The target is an SseB N-terminal domain-containing protein from an unclassified Nocardioides, and the sequence used may be only one domain of it.

Target sequence: MNDQQSTRQSPAPPVVYLPVQTDADGQVTDVKMLKLGDGRVALLAYTALDRLIDAWGDHQSWLLFETRKVDDIRQVKHFDVKLLDVDVPAELRPGPPQDVKA

The binder is an antibody Fv, starting from these heavy and light chains: VH: QVQLVQSGAEVVKPGASVKVSCKASGYSSNIKLLHWVRQAPGQGLEWIGSINSVLLFENYAQKFQGRATLTVDTSISTAYMELSRLRSDDTAVYYCTRFFSDGRTGMEVWGKGTTVTVSS VL: DIVMTQTPLSLSVTPGQPASISCKSSQSLVHPNQKSFYSWYLQKPGQSPQSLIYKISNRFSGVPDRFSGSGSGTDFTLKISRVEAEDVGVYYCGQRFQQTLTFGSGTKVEIK

Predicted starting complex, target first:
């Protein structure tokens, strides 16, 4: 396929906020995904931190990430689509951090 | 014991590049988050960047953005730091270090360092 | 960028006496979903750095209990209850934030 995609995409900002999972030592261990009603897996990104917090709540860890590198995540984790500034169901939102079990 | 084994000393000319390796060995050789730190002669510790092999992403100190490149080959438990457009003030010992914890005790392992000398 | 200010720059300590090193971070805000993790390191002469303390007050495996860490907000302290000859070296504080690591300028500890 040549460069014949004539439709311009709305420009994404050069960096985005990704909702992530961290271990008890703050090391990133995963990125949050959303399974859509049609079965597709979406990577969620946010243009502003307050939008991420509005969607995921006060207990969601996040990572500032270069937009042009987001597709490289496919090397290690599958997703079908990228969605920007979308809300998530309340049951997916994390609660307060819990103590590490002995 | 867990060890980080670094590649040997390098002498390079200004303007060149250098690539330092750091291999994790021992019973806990899975690299997750690895930091690169340098120390110029008579100076303190200076963070260069980190690589997270779980999501394949890197962070760089602003001073090194555009010059340092961090990579990892998980099949051989080896991380690499490449520094380009070298200058005489890049002469330093370059360390890799990683933290790990089993939830009760913490352990952070440092490599022995790789001396890089930039000399015309 | 985060700046870690470490004091004093050097200490000369009689063996068996206590020592105290202070560290202050320029990062004054703690975001609810992101926290800094504070640590202490020792570099003995001619050696690689070694890690002493993580998460303010937790000793790494193998670190003697004469080393203790404390602090809150942006102010942190490393104490050595009785300095021994093997404790000589340069001590660094560190701050981990969002997979990054920042070091203080170092405190040289010597035996007098």
């Amino acid at each position: 396929m040549n460069d014949q995609q004539s439709t311009r995409q709305s420009p994404a900002p050069p960096v985005v906020y990704l909702p992530v999972q961290t271990d008890a030592d703050g090391q990133v261990t995963d990125v949050k995904m959303l399974k859509l009603g049609d079965g597709r897996v979406a990577l969620l990104a946010y243009t502003a931190l307050d939008r991420l917090i509005d969607a995921w709540g006060d207990h969601q860890s996040w990572l500032l990430f270069e937009t042009r590198k987001v597709d490289d995540i496919r090397q290690v984790k599958h997703f079908d689509v990228k969605l920007l500034d979308v809300d998530v169901p309340a049951e997916l939102r994390p609660g307060p951090p819990q103590d590490v079990k002995a | 014991q867990v060890q980080l084994v670094q590649s040997g000393a390098e002498v390079v000319k200004p303007g060149a590049s250098v690539k330092v390796s750091c291999k994790a060995s021992g019973y806990s050789s899975n690299i997750k988050l690895l930091h690169w730190v340098r120390q110029a002669p008579g100076q303190g510790l200076e963070w260069i960047g980190s690589i997270n092999s779980v999501l394949l992403f890197e962070n760089y100190a602003q001073k090194f953005q555009g010059r340092a490149t961090l990579t990892v080959d998980t099949s051989i438990s080896t991380a690499y730091m490449e520094l380009s457009r070298l200058r005489s003030d890049d002469t330093a010992v370059y360390y890799c270090t990683r933290f790990f914890s089993d939830g009760r005790t913490g352990m952070e392992v440092w490599g022995k360092g790789t001396t890089v000398t930039v000399s015309s | 960028d985060i700046v870690m200010t470490q004091t004093p720059l050097s200490l000369s300590v009689t063996p068996g006496q206590p020592a105290s090193i202070s560290c202050k971070s320029s990062q004054s805000l703690v975001h609810p979903n992101q926290k800094s993790f504070y640590s202490w390191y020792l570099q003995k002469p001619g050696q690689s750095p070694q890690s002493l303390i993580y998460k303010i007050s937790n000793r790494f495996s193998g670190v003697p209990d004469r080393f203790s860490g404390s602090g809150s907000g942006t102010d942190f302290t490393l104490k050595i209850s009785r300095v021994e000859a093997e404790d000589v070296g340069v001590y660094y504080c560190g701050q981990r934030f969002q997979q990054t690591l920042t070091f203080g300028s170092g405190t040289k500890v010597e035996i007098k």

Residues are numbered sequentially along each chain, and those labelled neither heavy nor light belong to the target. The site comprises the A24–V28 loop, strand segments T29–V31 and W62–F65, a loop around D58, and a helical stretch from K69 to V76. All structures and outcomes here are computed predictions, and none has been tested experimentally.

## Variant 1: heavy 54

Heavy V54→N replaces a CDR-H2 valine that rests against T29. Predicted binding is weaker. The asparagine only grazes V28, T29 and V76, so in this setting it probably gives up a nonpolar contact without earning a hydrogen bond. The starting design is kept.

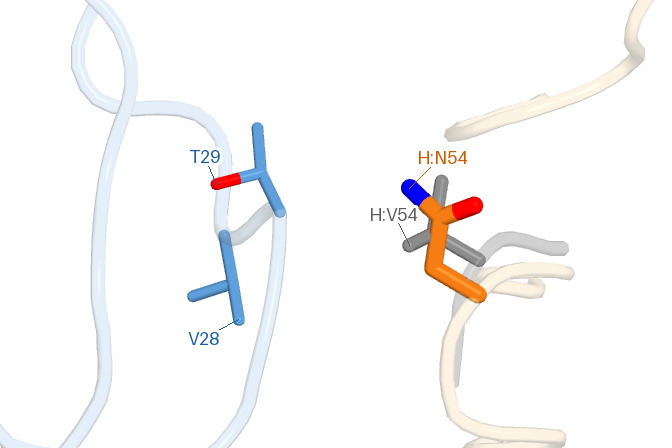
Heavy V54→N beside V28 and T29, with the old side chain gray, the new one orange and target residues blue. In every panel, a dashed line is a polar contact in that particular model; the description keeps to bonds found in a majority of the models.

## Variant 2: light 32

Light P32→T changes a CDR-L1 proline that just brushes D58. The mutation is predicted to be neutral. Threonine sits against D58, its backbone hydrogen-bonds to W62, and light Q98 gains a bond to the W62 backbone. These additions bring no evident advantage, and proline stays.

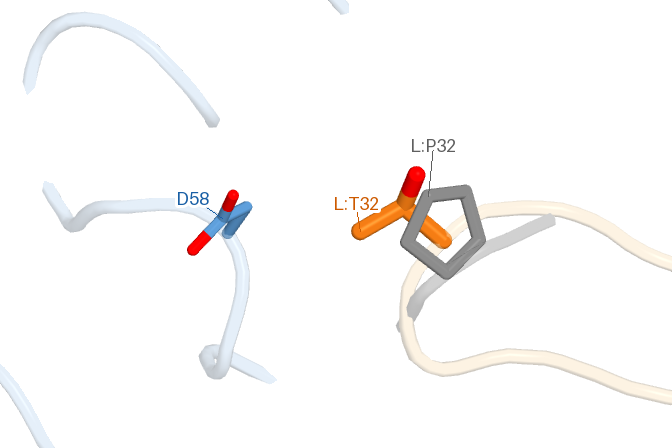
Light P32→T next to D58.

## Variant 3: heavy 56 and 101, light 37

Heavy L56→H, heavy S101→T and light F37→M come together. The leucine lies against Q75 and V76, the serine skims D25, and the phenylalanine covers D25 and G26. The modelled interaction gets weaker, and the set is dropped. Histidine hydrogen-bonds to Q75 and still meets V76, but threonine leaves the target and methionine reaches only D25. Thinner coverage of the D25 loop may outweigh the new bond.

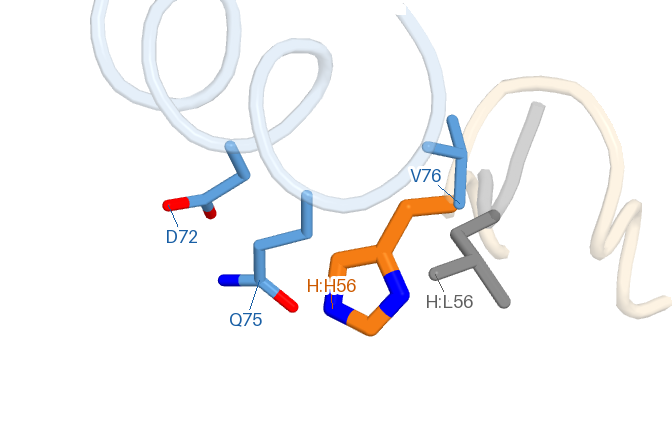
Heavy L56→H with D72, Q75 and V76.

## Variant 4: heavy 55 and 108, light 31

This variant combines heavy L55→I, heavy E108→R and light H31→Y. The leucine contacts V28 and V31, the glutamate has no lasting target contact, and the histidine leans on W62. Predicted binding is stronger, and all three mutations enter the best design so far.

Isoleucine adds D30 to its contacts, tyrosine stays on W62, and arginine remains off the target. The branched side chain may fit the strand better, and the charge reversal may suit an acidic target, but no single mutation can take the credit.

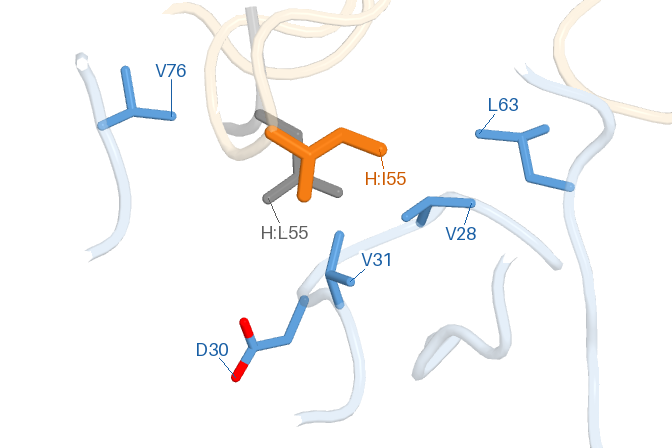
Heavy L55→I among V28, D30, V31, L63 and V76.

## Variant 5: heavy 33, 55 and 56

The mutations are heavy L33→I, I55→T and L56→P. Heavy L33 touches Q27, heavy I55 spans V28, D30 and V31, and heavy L56 now lies against D72 and Q75. Together they are predicted to be deleterious and are not retained.

The pose shifts: heavy I33 keeps Q27, but threonine moves to F65 and proline to V76. Despite some new contacts, heavy F57 leaves L63 and heavy E58 loses its salt bridge to K69. A smaller side chain next to a rigid proline plausibly reseats CDR-H2.

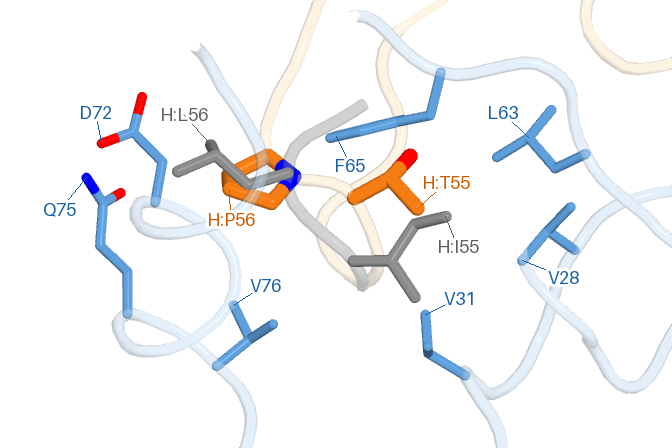
Heavy I55→T and L56→P with V28, V31, L63, F65 and helix residues D72, Q75 and V76.

## Variant 6: heavy 55, 57 and 101

Heavy I55→G, F57→W and S101→A alter the isoleucine on V28, D30 and V31, the phenylalanine on L63 and F65, and a serine that now hydrogen-bonds to D25. Predicted binding is much weaker, and the variant is discarded. The Fv cannot be placed reliably, so new contacts are unknown. Stripping one hydrophobic side chain, enlarging another and removing a hydroxyl could each contribute.

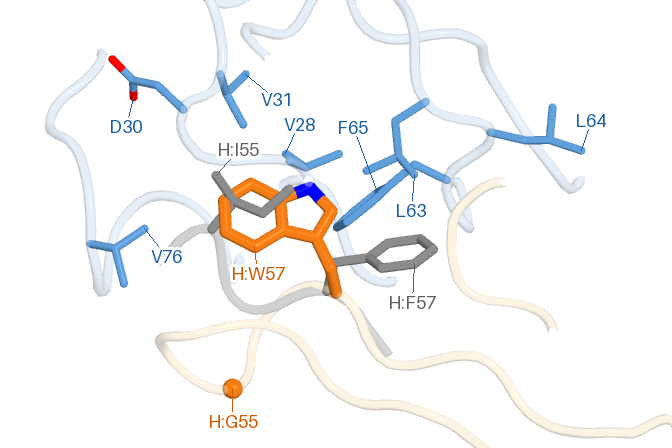
Heavy F57→W and I55→G near V28, D30, V31, L63 and F65.

## Variant 7: heavy 56 and 99, light 37

Here heavy L56→D joins heavy F99→H and light F37→Y. The leucine touches D72 and Q75, while both phenylalanines meet D25, the heavy one also Q27 and the light one G26. The modelled interaction gets far weaker, so none is kept.

Both new rings preserve those contacts, but the aspartate sits close to D72, making charge repulsion a likely cost. Hydrogen bonds from heavy S101 to D25 and light Q99 to the G26 backbone also disappear.

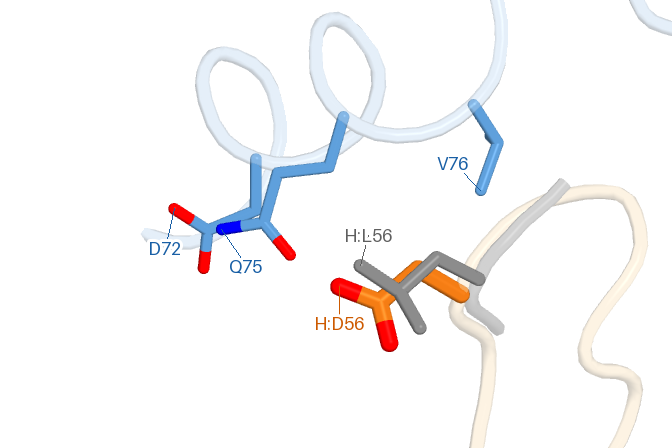
Heavy L56→D beside D72, Q75 and V76.

## Variant 8: heavy 52, 55 and 57

Heavy N52→I, I55→R and F57→Y all fall in CDR-H2. The asparagine hydrogen-bonds to the V28 backbone, and the other two cover the patch around V28, V31, L63 and F65. The combination is predicted to be strongly deleterious and is set aside. No trustworthy binding arrangement emerges. Losing the amide while bringing a charge and a hydroxyl to a largely nonpolar surface is a plausible cause.

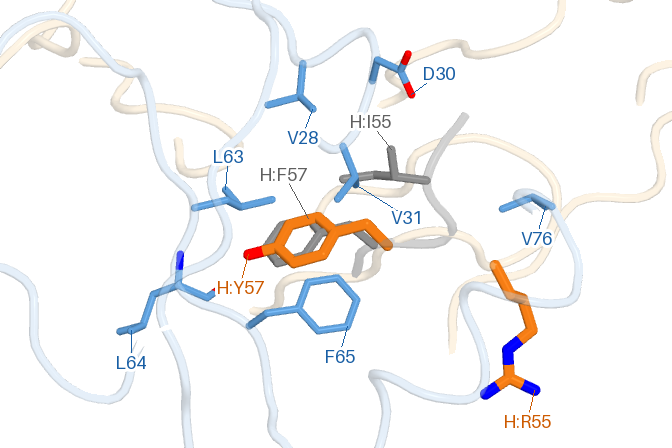
Heavy I55→R and F57→Y laid onto the earlier design's pose, near V28, V31, L63 and F65.

## Variant 9: heavy 52 and 99, light 34

Heavy N52→L, heavy F99→N and light Q34→M replace the asparagine bonded to the V28 backbone, the ring on D25 and Q27, and a glutamine that touches W62 and bonds to its backbone. Predicted binding is weaker, leaving the best design so far unchanged.

Leucine and methionine stay against V28 and W62, but their side chains cannot make those hydrogen bonds. Heavy N99 hardly reaches Q27, and heavy I55 slips off V28 and D30. Proximity alone does not seem to replace the polar pairings.

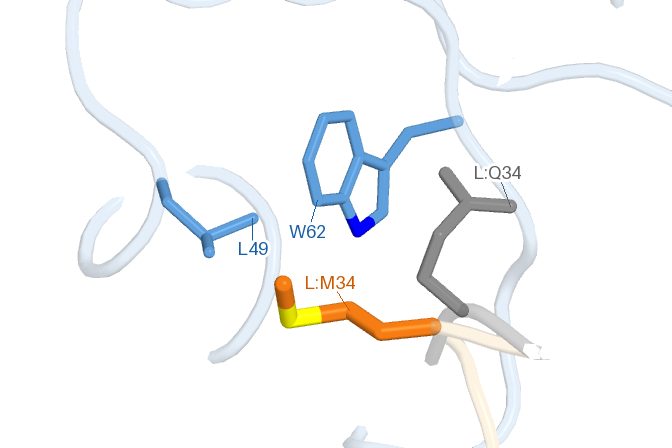
Light Q34→M with L49 and W62.

## Variant 10: light 37, 55 and 96

Light F37→Y, K55→Y and R96→D all change neighbours of D25. The phenylalanine covers D25 and G26, the lysine forms a salt bridge with D25 and bonds to the A24 backbone, and the arginine bonds to the D25 backbone. The modelled interaction gets weaker, and the original residues stay.

The tyrosines only skim D25, and the aspartate makes no stable contact. Removing positive charge and adding negative charge probably suits this acidic loop poorly.

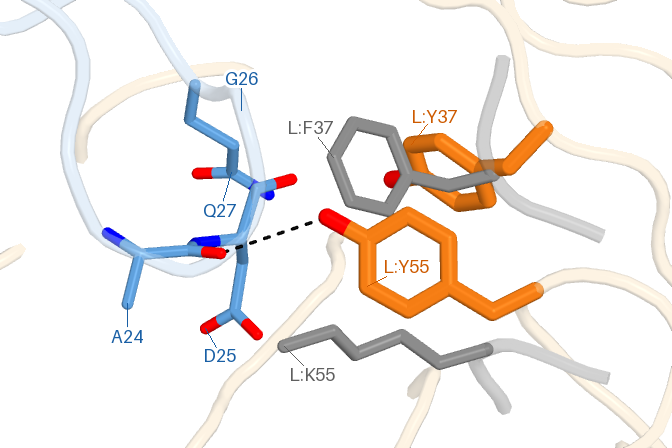
Light F37→Y and K55→Y beside A24, D25, G26 and Q27.

## Variant 11: heavy 53

Heavy S53→R enlarges a residue in marginal contact with V76. Predicted binding is essentially unchanged, and serine is retained. Arginine is just as peripheral, which may explain the tolerance. Elsewhere, heavy F99 gains contacts with D23 and A24, while heavy I55 loses D30 and the heavy E58 salt bridge to K69 breaks.

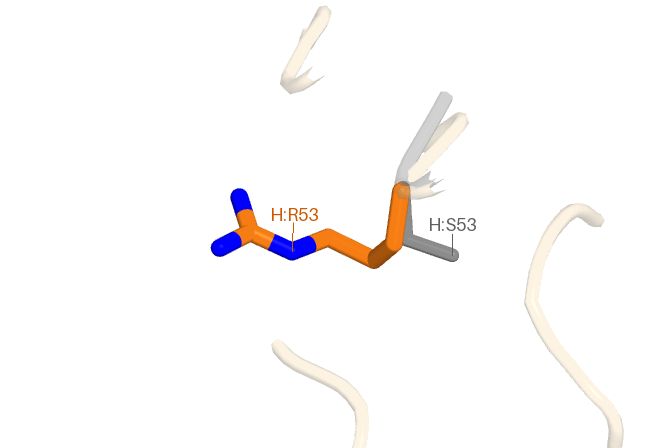
Heavy S53→R, with no target residue near enough to be drawn.

## Variant 12: heavy 56

Heavy L56→N swaps the leucine on D72 and Q75 for an amide of similar size. The mutation is predicted to be beneficial and joins the best design so far.

Asparagine hydrogen-bonds to Q75 and the D72 backbone while lying against D72 and V76. Light Q98 also gains contact with L63 and a bond to the L64 backbone. A neutral amide likely satisfies the helix's polar groups as leucine cannot, without the repulsion expected from aspartate.

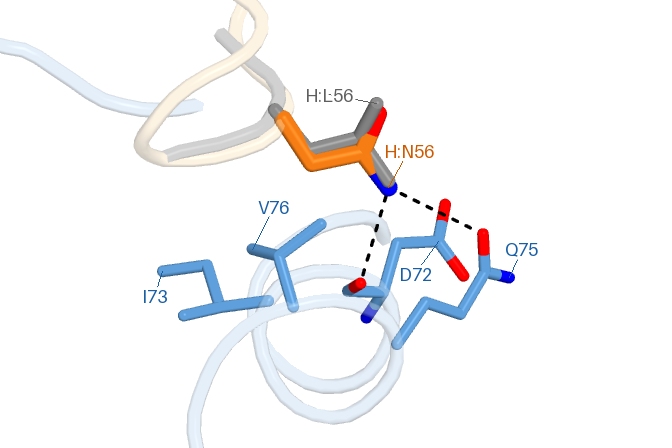
Heavy L56→N against D72, I73, Q75 and V76.

## Variant 13: heavy 55 and 58, light 55

Heavy I55→L, heavy E58→Q and light K55→Y affect the isoleucine on V28, D30 and V31, a glutamate now only grazing K69, and the lysine paired with A24 and D25. Predicted binding is far weaker, and the set is rejected.

Leucine trades D30 for F65, glutamine remains marginal, and tyrosine leaves the target. Heavy N52 also loses its V28 bond. That bond and the D25 salt bridge are plausible losses to blame, though the mutations cannot be separated.

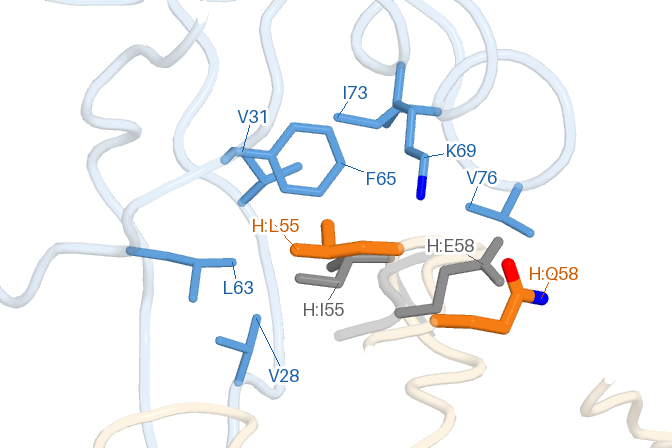
Heavy I55→L and E58→Q near V28, V31, L63, F65 and K69.

## Variant 14: heavy 52

Heavy N52→L, now alone, replaces the amide bonded to the V28 backbone. The modelled interaction gets much weaker, so asparagine stays. Leucine touches V28 without a hydrogen bond, heavy I55 leaves V28, heavy L33 leaves Q27, and light Q99 loses its G26 backbone bond. The asparagine appears to hold the target loop in register for both chains.

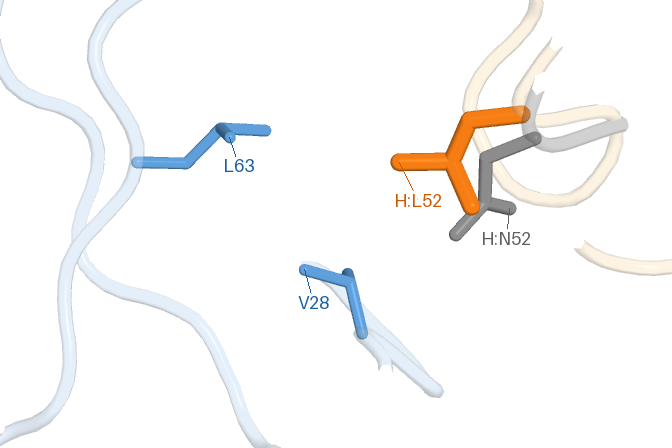
Heavy N52→L with V28 and L63.

## Variant 15: heavy 55 and 101, light 31

Heavy I55→T, heavy S101→D and light Y31→P change the isoleucine on V28, D30 and V31, the serine bonded to D25, and the tyrosine now touching L49 and W62. These are predicted to be highly deleterious together, and none is carried forward.

Threonine retains only V31, proline only W62, and aspartate has no lasting contact. Light K55 loses its A24 bond, although heavy R108 gains a salt bridge to D25. Reduced hydrophobic coverage and an acid near D25 may both matter.

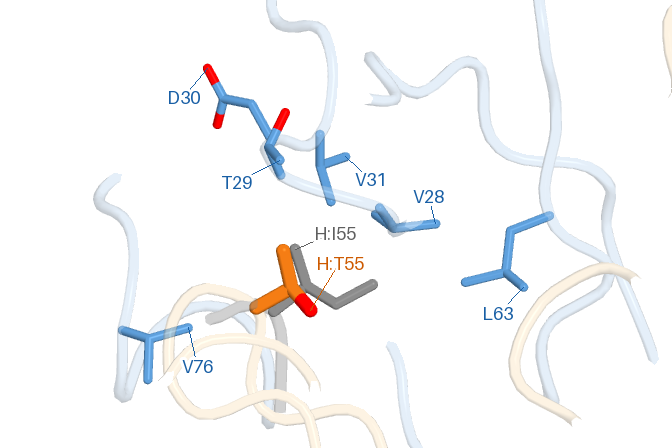
Heavy I55→T near V28, T29, D30 and V31.

## Variant 16: heavy 57, light 33 and 37

Heavy F57→L, light N33→H and light F37→R replace the ring on L63 and F65, an asparagine lying along D58–Q60 and bonded to the Q60 backbone, and the ring on D25 and G26. Predicted binding is much weaker, and the variant is dropped.

Leucine keeps both partners, histidine bonds to the D58 backbone instead, and arginine bonds to the D25 backbone. However, light K55 loses its A24 bond and light Q98 no longer rests on W62. Arginine may disturb the neighbouring lysine, but the contacts do not fully explain so large a decline.

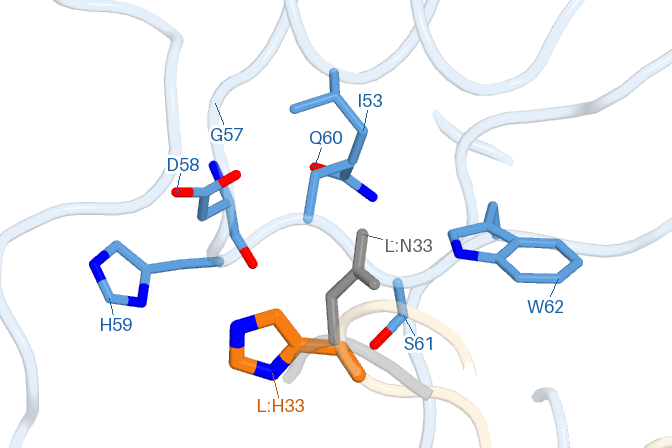
Light N33→H beside the target stretch from G57 to W62.

## Variant 17: heavy 57 and 99, light 98

Heavy F57→I, heavy F99→L and light Q98→K remove the rings on L63 and F65 and on D25 and Q27, plus a glutamine bonded to the W62 and L64 backbones. The modelled interaction gets far weaker, and all three are discarded. The Fv's placement becomes too uncertain to read contacts. Flat rings may matter here, and lysine cannot both donate and accept hydrogen bonds as glutamine does.

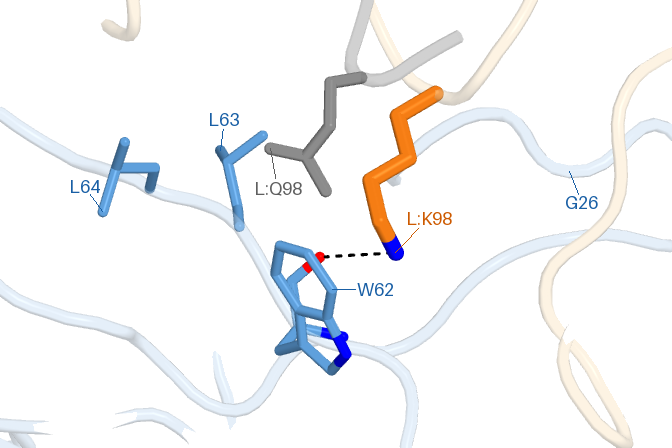
Light Q98→K with G26, W62, L63 and L64.

## Variant 18: heavy 33, 53 and 54

Heavy L33→N, S53→T and V54→N change the leucine on Q27, the serine grazing V76 and the valine on T29. Predicted binding is stronger, and all three are kept.

Heavy N33 hydrogen-bonds to Q27, heavy N54 bonds to the V28 backbone while touching T29, and threonine remains peripheral. Heavy I55 gains F65, and several light-chain hydrogen bonds are exchanged or lost. Heavy V54→N alone was predicted to be deleterious in the starting design, so its value probably depends on surroundings that let the amide reach V28.

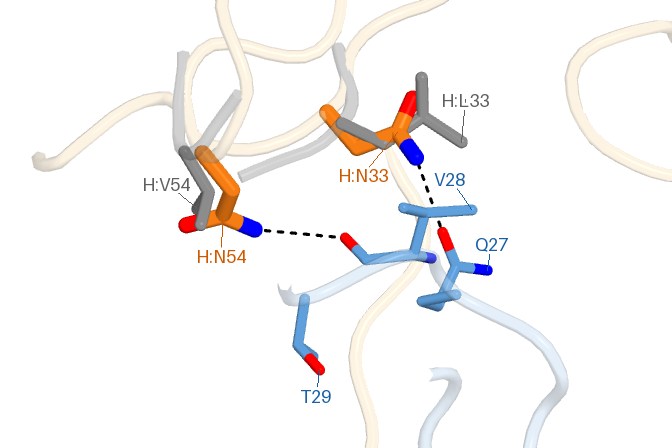
Heavy V54→N and L33→N with Q27, V28 and T29.

## What the target favors

Variant 18 is the best design overall, with a confidently modelled interface and far stronger predicted binding than the start. It carries heavy L33→N, S53→T, V54→N, L55→I, L56→N and E108→R, plus light H31→Y.

Final sequences: VH: QVQLVQSGAEVVKPGASVKVSCKASGYSSNIKNLHWVRQAPGQGLEWIGSINTNINFENYAQKFQGRATLTVDTSISTAYMELSRLRSDDTAVYYCTRFFSDGRTGMRVWGKGTTVTVSS VL: DIVMTQTPLSLSVTPGQPASISCKSSQSLVYPNQKSFYSWYLQKPGQSPQSLIYKISNRFSGVPDRFSGSGSGTDFTLKISRVEAEDVGVYYCGQRFQQTLTFGSGTKVEIK

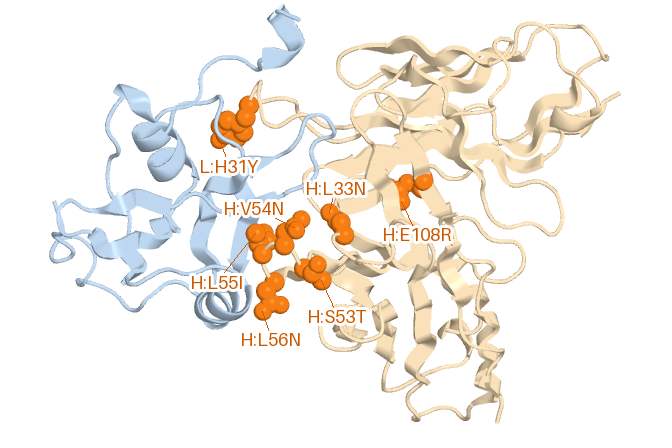
The whole final complex, with the target pale blue, the binder pale orange and side chains that differ from the start as orange spheres.

The predictions favor neutral amides facing the target's polar groups. The clearest cases, each tested alone, are heavy N52 on the V28 backbone and heavy N56 on D72 and Q75. Heavy N33 and N54 extend this pattern to Q27 and V28, though they are supported only in combination.

The remaining preferences rest on grouped mutations and are less certain. The patch formed by V28, V31, L63 and F65 favors hydrophobic bulk from heavy I55 and F57. The D25 loop favors positive charges and hydrogen-bond donors at light K55, light R96 and heavy S101, flanked by the rings of heavy F99 and light F37. Around W62, light Q34 and Q98 supply backbone hydrogen bonds, and light Y31 covers L49. Heavy 53 and light 32 appear tolerant.

The predictions argue against acids near D25 or D72, a nonpolar residue at heavy 52, a small or charged one at heavy 55, and loss of the lysine or aromatic rings around D25.